# Shaping a minibinder for a hydrogenase maturation protease

A lysine flanked by two alanines stands out from one helix of our target, a hydrogenase maturation protease from Thermoprotei. An 84-residue minibinder is modelled against this helix, a neighbouring one and nearby loops. All structures and binding outcomes here are computed, and none has been measured.

Target: MYEKINREDELVEILEKFIIPKKTAIIGLGNELRCDDAFGVLVTNALQKILPPHIGNCVKIVTASTNPEAFLDVFDSYENIIVLDTLAPSLNNKGLMATELDPEFMEEYRLTTHSVSLGKLISGKKTLLIGIYASCLDYEIKISLQTAKAMSMVIRSVYKSLLSRCNLIE

Starting binder: DDDEEEFLKSLLEFVKTDEGKRLVKSFGDTSEMTFIVLIFVFWDLYNGDGDDDLDDDDDDDEEELFNFLNKNREEVVKLIKELQ

Here is the predicted structure of the unmutated complex.
């Protein structure tokens, strides 16, 4: 069951419960050339630039873009996986959502743009999907306001949660 | 337009501070799109109250400002780097 995220404190609570120091990786998926499909890529790029070094030792952050298979060693090395991705537009669903993924039901989770099922990469892992329903998937380098605001919320929530969970490291 | 001018003025003053220079320097090897996202995020952080309701807003001003940054990102990035 997924949960629509409307407020920063809702996402912080989910992240604080999910993040385990030194055992969690954050994976940004998407295509930055396709409007809102840049969401996961832009968030992980931003986090890599703003997080203090001691936080970088606590969580692994990678921008996998459209080729998560290139980061198999990261999936293998970490027990908890946070996937940031863009979801296909929906008439009934919009905005930001979070859900724990079950590898047995991966057909319900359409992720962008790779030839290998994400289900194999996350097999045996606890996986949290944080996704934005796209407002735009045109082949343009831009993002919608809705997605930009969601990115801001995710970046702040991750930063805040990591400060809470990772200050015990060094 | 007046809001866009005031936003740009406010942003340029921020990037001139010691904190702003440090943050911009940390952006150094990033794409223009990532740069614009980071600027928007920090602008939102310093001007927001942390009470974000993604469905709700008084966001016409934010939309105009974000669209301004997107449309002019090459010039904005160049200008900010010149102020370093």
């Amino acid at each position: 069951m997924y949960e629509k995220i409307n407020r920063e404190d809702e996402l912080v609570e989910i992240l604080e419960k999910f993040i385990i120091p030194k055992k969690t990786a954050i994976i940004g998926l998407g295509n930055e050339l396709r409007c809102d499909d840049a969401f996961g890529v832009l968030v992980t790029n931003a986090l890599q630039k703003i997080l203090p070094p001691h936080i970088g030792n606590c969580v692994k952050i990678v921008t996998a873009s459209t080729n998560p298979e290139a980061f198999l060693d990261v999936f293998d090395s970490y027990e908890n996986i946070i996937v940031l991705d863009t979801l296909a537009p929906s008439l009934n669903n919009k905005g930001l959502m979070a859900t724990e993924l079950d590898p047995e039901f991966m057909e319900e989770y359409r992720l962008t743009t790779h030839s290998v099922s994400l289900g194999k990469l996350i097999s045996g892992k606890k996986t949290l999907l944080i996704g934005i329903y796209a407002s735009c998937l045109d082949y343009e380098i831009k993002i919608s306001l809705q997605t930009a605001k969601a990115m801001s919320m995710v970046i702040r929530s991750v930063y805040k949660s990591l400060l809470s969970r990772c200050n015990l490291i060094e | 337009d007046d809001d866009e001018e005031e936003f740009l003025k406010s942003l340029l003053e921020f990037v001139k501070t010691d904190e702003g220079k440090r943050l911009v320097k940390s952006f150094g090897d990033t794409s223009e799109m990532t740069f614009i996202v980071l600027i928007f995020v920090f602008w939102d952080l310093y001007n927001g109250d942390g009470d974000d309701d993604l469905d709700d807003d008084d966001d016409d001003d934010e939309e105009e400002l974000f669209n301004f940054l997107n449309k002019n990102r090459e010039e904005v990035v160049k200008l900010i780097k010149e102020l370093q």

Each step changes the binder and compares it with the reference, the best design so far.

## Step 1: positions 30, 59 and 63

The p.Thr30Met/p.Asp59Leu/p.Glu63Gln variant is predicted to perform better than the starting design and becomes the reference. Thr30 only brushes target Lys49, whereas the longer Met30 rests against Asn45 and Lys49, plausibly burying more surface. In helix 4, Leu59 remains peripheral and Gln63 keeps the contact with target Leu145.

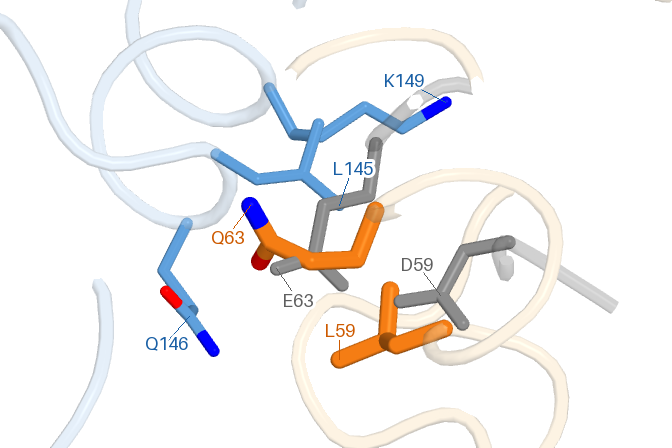
The p.Asp59Leu/p.Glu63Gln changes beside target Leu145, Gln146 and Lys149, with old side chains gray, new ones orange and target residues blue. Here and below, any dashes link polar atoms that lie close in one sampled model; the text follows the consensus of the predictions, so the two can differ.

## Step 2: positions 34, 42 and 62

The p.Thr34Glu/p.Phe42Trp/p.Glu62Asp variant is predicted to bind worse. Glu34 gains a hydrogen bond to target Asn45 but puts negative charge near Glu32. Trp42 loses phenylalanine's hold on target Ile50 and Ile155, while Asp62 keeps the salt bridge to Lys149. Repulsion and lost packing are both plausible costs.

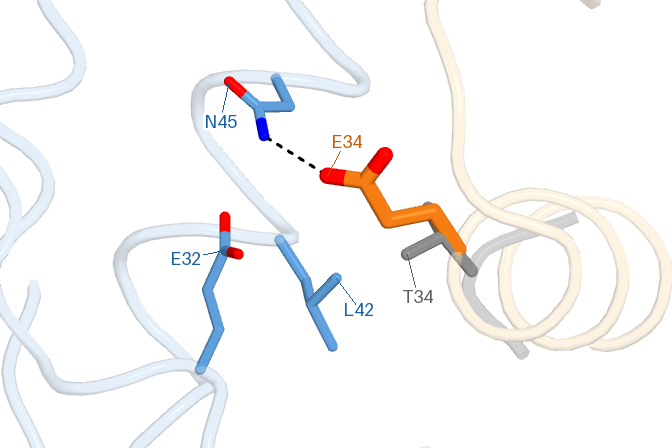
The p.Thr34Glu change with target Glu32, Leu42 and Asn45.

## Step 3: positions 27 and 38

With p.Phe27Arg/p.Leu38Ile, the complex is expected to form less readily. Ile38 keeps target Ala46 and adds Ile50, but Arg27 gives up phenylalanine's packing against Lys49 and Ile50. A positive side chain is probably a poor neighbour for that lysine.

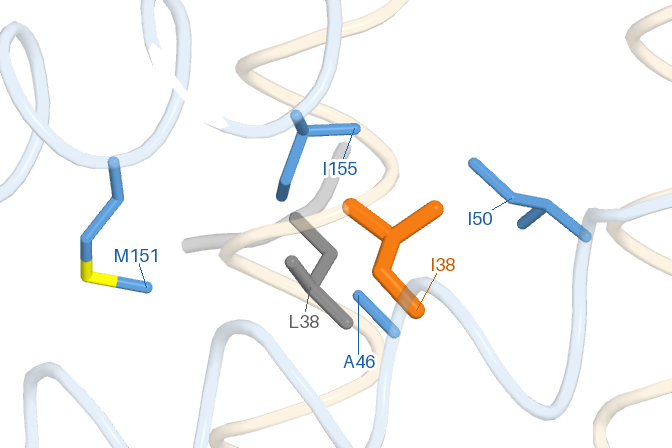
The p.Leu38Ile change with target Ala46, Ile50, Met151 and Ile155.

## Step 4: positions 50 and 55

In the model, p.Gly50Phe/p.Asp55Pro performs far worse than the reference. Gly50 has no lasting target contact, and Asp55 pairs with target Lys4. The variant cannot be placed reliably. Proline removes that charge, and either change could distort the binder's long loop.

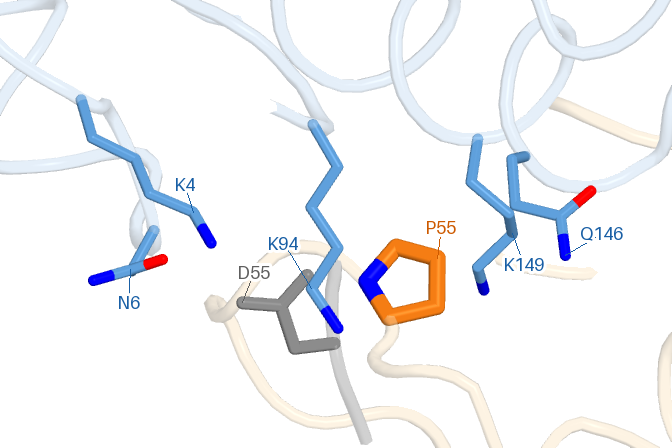
The p.Asp55Pro change, overlaid on the earlier pose, near target Lys4 and Asn6.

## Step 5: positions 2, 52 and 66

The p.Asp2Glu/p.Asp52Arg/p.Phe66Leu variant is predicted to bind worse. Position 2 stays off the interface. Reversing the charge at 52 breaks a salt bridge to target Lys149, and the smaller Leu66 no longer reaches Leu145 and Ala148. The binder shifts, perhaps because it loses both holds.

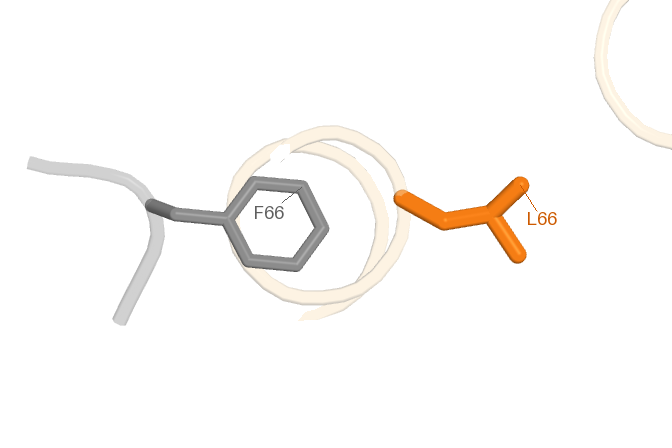
The p.Phe66Leu change, with the old binder overlaid on the new pose and no target residue close enough to draw.

## Step 6: positions 53 and 55

With p.Asp53Lys/p.Asp55Glu, the complex is expected to form about as readily. Position 53 only grazes target Asn6 with either charge. Glu55 loses the salt bridge to target Lys4, suggesting that this pairing contributes little.

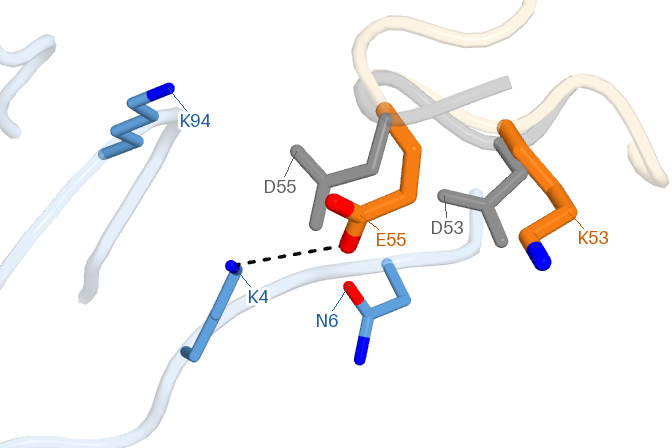
The p.Asp53Lys/p.Asp55Glu changes near target Lys4, Asn6 and Lys94.

## Step 7: positions 23, 40 and 54

The p.Leu23Val/p.Phe40Asn/p.Leu54Ile variant performs far worse in the prediction. In the reference, Leu23 meets target Ile50, Phe40 meets Leu145, and Leu54 nestles among Leu96, Lys149, Ala150 and Met153. The variant has no dependable placement. Shortening, making polar and reshaping these hydrophobic side chains, respectively, could each contribute.

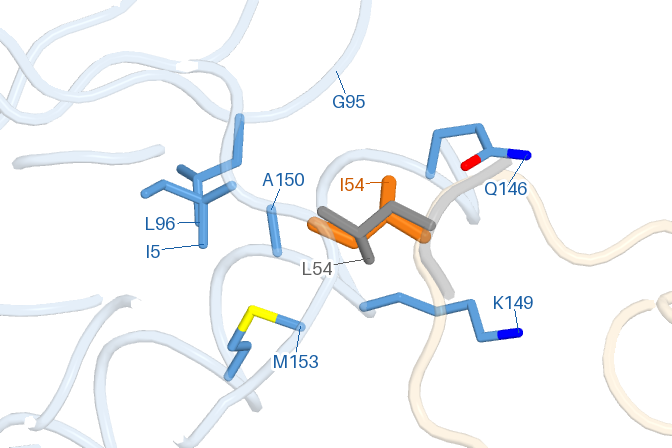
The p.Leu54Ile change with target Leu96, Lys149, Ala150 and Met153.

## Step 8: positions 29, 50 and 70

The p.Asp29Ser/p.Gly50Ser/p.Asn70Met variant is predicted to bind better and becomes the reference. Ser29 drops a salt bridge to target Lys49, Ser50 just skims Glu8, and position 70 still has no stable contact. Binder Asp44 and Phe66 gain packing on target Lys149 and Ser144 respectively, so the benefit may be indirect.

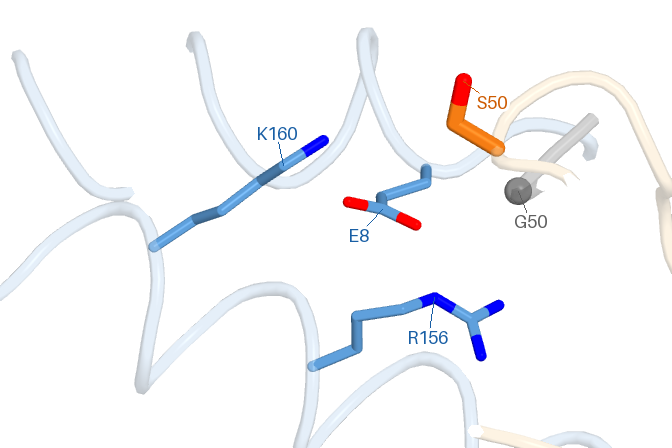
The p.Gly50Ser change near target Glu8, Arg156 and Lys160.

## Step 9: positions 27, 54 and 66

If the binder takes on p.Phe27Lys/p.Leu54Arg/p.Phe66Arg, the complex is predicted to form far less readily. Phe27 covers target Ala46 and Lys49, Leu54 fills its pocket, and Phe66 lies along Ser144, Leu145 and Ala148. No convincing arrangement emerges for the variant, probably because positive charges suit neither these greasy patches nor the nearby lysines.

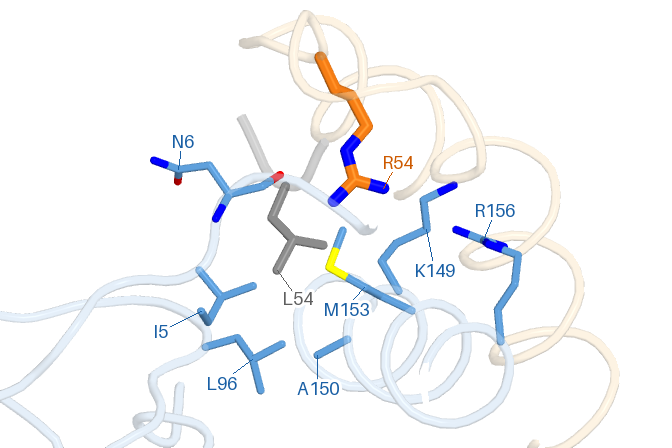
The p.Leu54Arg change, overlaid on the earlier pose, with target Leu96, Lys149, Ala150 and Met153.

## Step 10: positions 27 and 62

The modelled p.Phe27Tyr/p.Glu62Pro variant performs far worse than the reference. Tyrosine adds only a hydroxyl, yet loses contact with target Ala46 and Lys49. Pro62 touches target Leu145 but forfeits the salt bridge to Lys149. Lacking a backbone NH, it may also disturb helix 4.

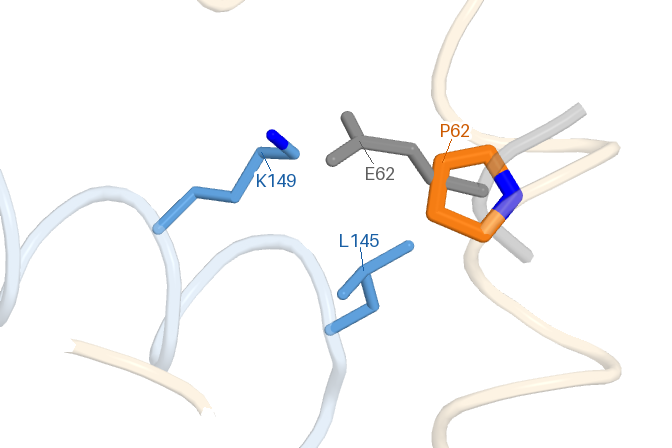
The p.Glu62Pro change with target Leu145 and Lys149.

## Step 11: positions 51 and 54

The p.Asp51Glu/p.Leu54Phe variant is predicted to bind about equally, so the reference stays. Glu51 loses a salt bridge to target Arg7. Phe54 keeps leucine's contacts with target Leu96, Lys149, Ala150 and Met153, so the pocket appears to accept a ring.

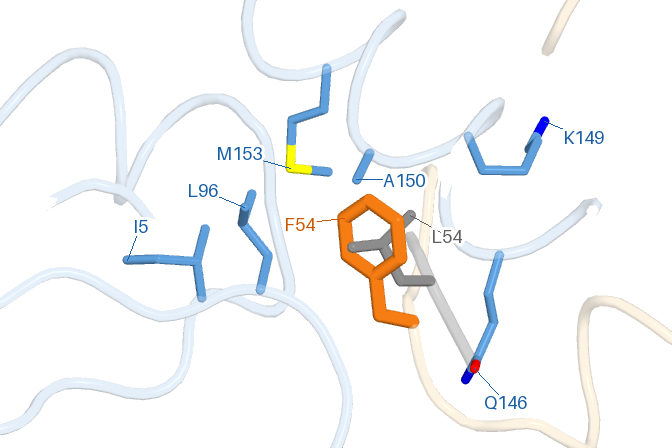
The p.Leu54Phe change with target Leu96, Lys149, Ala150 and Met153.

## Step 12: positions 40 and 62

With p.Phe40His/p.Glu62Pro, the complex is expected to form far less readily. A more polar ring replaces the one covering target Leu145 and Ala148, and the acid facing Lys149 disappears. The variant's position is too uncertain to read contacts. Proline at 62 is a recurring suspect, though never tested alone.

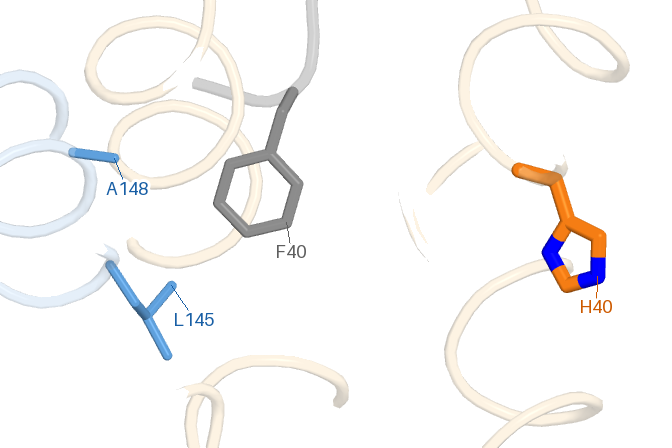
The p.Phe40His change, overlaid on the earlier pose, with target Leu145 and Ala148.

## Step 13: positions 27 and 42

The p.Phe27Glu/p.Phe42Met variant is computed to perform worse than the reference. Glu27 loses target Ala46 and Lys49, despite a charge that could complement the lysine. Met42 keeps target Ile50 but releases Ala46 and Ile155. This patch seems to prefer the broad, nonpolar face of phenylalanine.

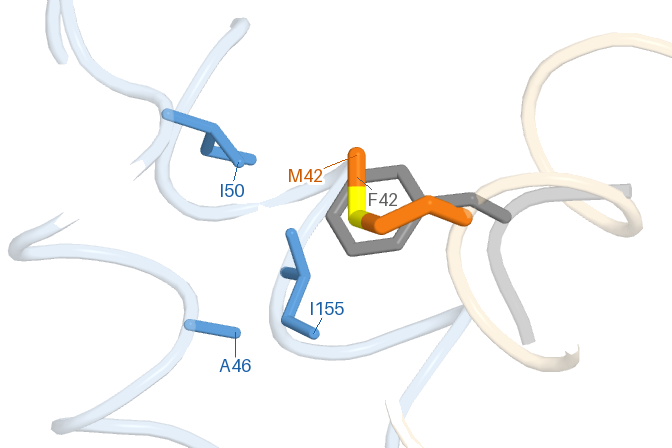
The p.Phe42Met change with target Ala46, Ile50 and Ile155.

## Step 14: positions 44 and 45

The p.Asp44Glu/p.Leu45Trp variant is expected to bind better and becomes the reference. Glu44 keeps the salt bridge to target Lys149 but drops a hydrogen bond to Ser152. Leu45 touches target Ile155 and Arg156, while Trp45 spans Arg156 and Tyr159. A large ring suits both arginine and tyrosine, which may outweigh the packing lost at binder Phe40 and Val41.

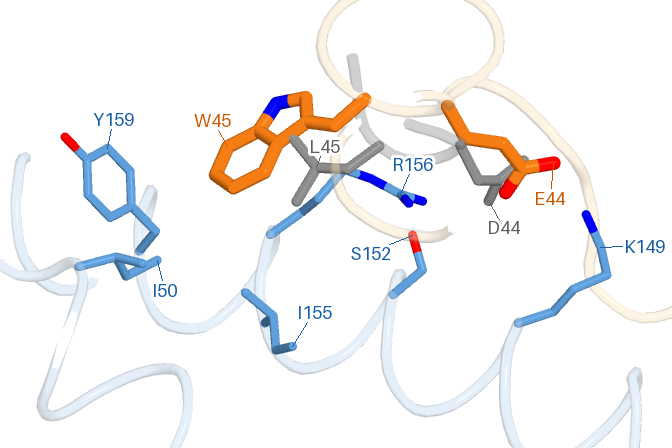
The p.Asp44Glu/p.Leu45Trp changes with target Lys149, Ser152, Arg156 and Tyr159.

## Step 15: positions 49 and 83

With p.Asp49Tyr/p.Leu83Asn, the complex is predicted to form more readily, and this becomes the reference. Neither position holds a target contact before or after, so the cause is unclear. Elsewhere, binder Asp52 and Arg73 gain hydrogen bonds to the backbone of target Glu8 and Ile141 respectively.

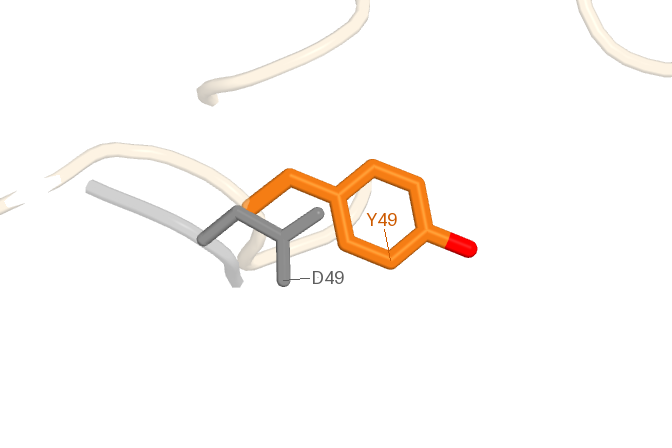
The p.Asp49Tyr change, with no target residue close enough to draw.

## Step 16: positions 30, 52 and 62

In the model, p.Met30Ser/p.Asp52Leu/p.Glu62Asp performs worse than the reference. Little Ser30 cannot reach target Asn45 and Lys49. Leu52 touches target Lys149 and removes a like charge near Glu8, but loses the backbone hydrogen bond there. Asp62 keeps its salt bridge while shedding packing on target Leu145 and Lys149. Side-chain reach seems to matter at 30 and 62.

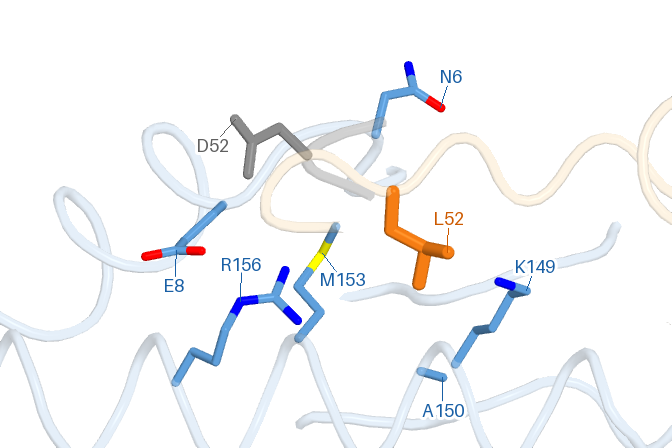
The p.Asp52Leu change near target Glu8, Lys149 and Arg156.

## Step 17: positions 9, 45 and 51

The p.Lys9Glu/p.Trp45Ile/p.Asp51Glu variant is predicted to bind worse. Position 9 stays clear of the target. Ile45 meets target Ser152, Ile155 and Arg156 but no longer Tyr159. Glu51 loses aspartate's salt bridge to target Lys149 and backbone hydrogen bond to Arg156. Since Glu51 seems tolerated in step 11, the missing ring is a likely cost, although Asp51 now has different partners.

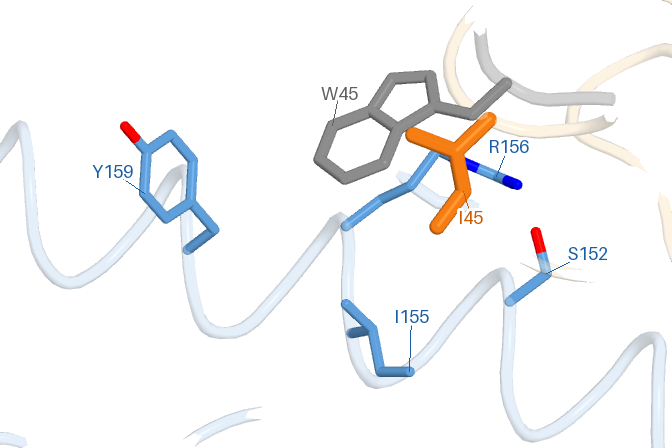
The p.Trp45Ile change with target Ser152, Ile155, Arg156 and Tyr159.

## What the target wants

The best design comes from step 15 and carries the changes of steps 1, 8, 14 and 15. It is predicted to bind far better than the start, with a confidently modelled interface.

Final binder: DDDEEEFLKSLLEFVKTDEGKRLVKSFGSMSEMTFIVLIFVFWEWYNGYSDDDLDDDDLDDEQELFNFLMKNREEVVKLIKENQ

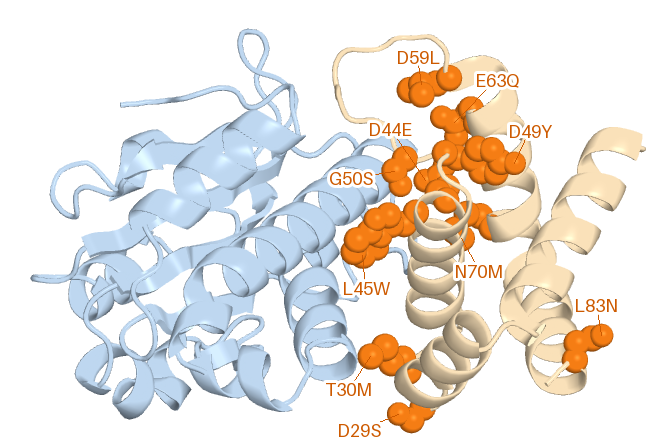
The final complex, with the target pale blue, the binder pale orange and side chains that differ from the start as orange spheres.

Because changes come in groups, each preference is an inference. The predictions favor broad hydrophobic coverage: binder Phe27 and Phe42 on target Ile50, Met30 over Asn45 and Lys49, Trp45 against Arg156 and Tyr159, and Phe66 across Ile143 to Ala148. Binder position 54 suits leucine or phenylalanine in the pocket by target Leu96 and Met153. Met33, Val37, Leu38 and Val41 supply further packing from the binder's helix 3.

Target Lys149, the lysine between the alanines, is met by acids, notably binder Asp51 and Glu62. The binder's loop also pairs its backbone with target Asn6 and Glu8, while the salt bridge to Lys4 appears dispensable.

The predictions argue against charged or polar replacements for the binder's phenylalanines at 27, 40 and 66, tryptophan at 42, arginine at 52 or 54, and shorter side chains at 30 and 45. They are especially unfavorable to variants with proline at 55 or 62.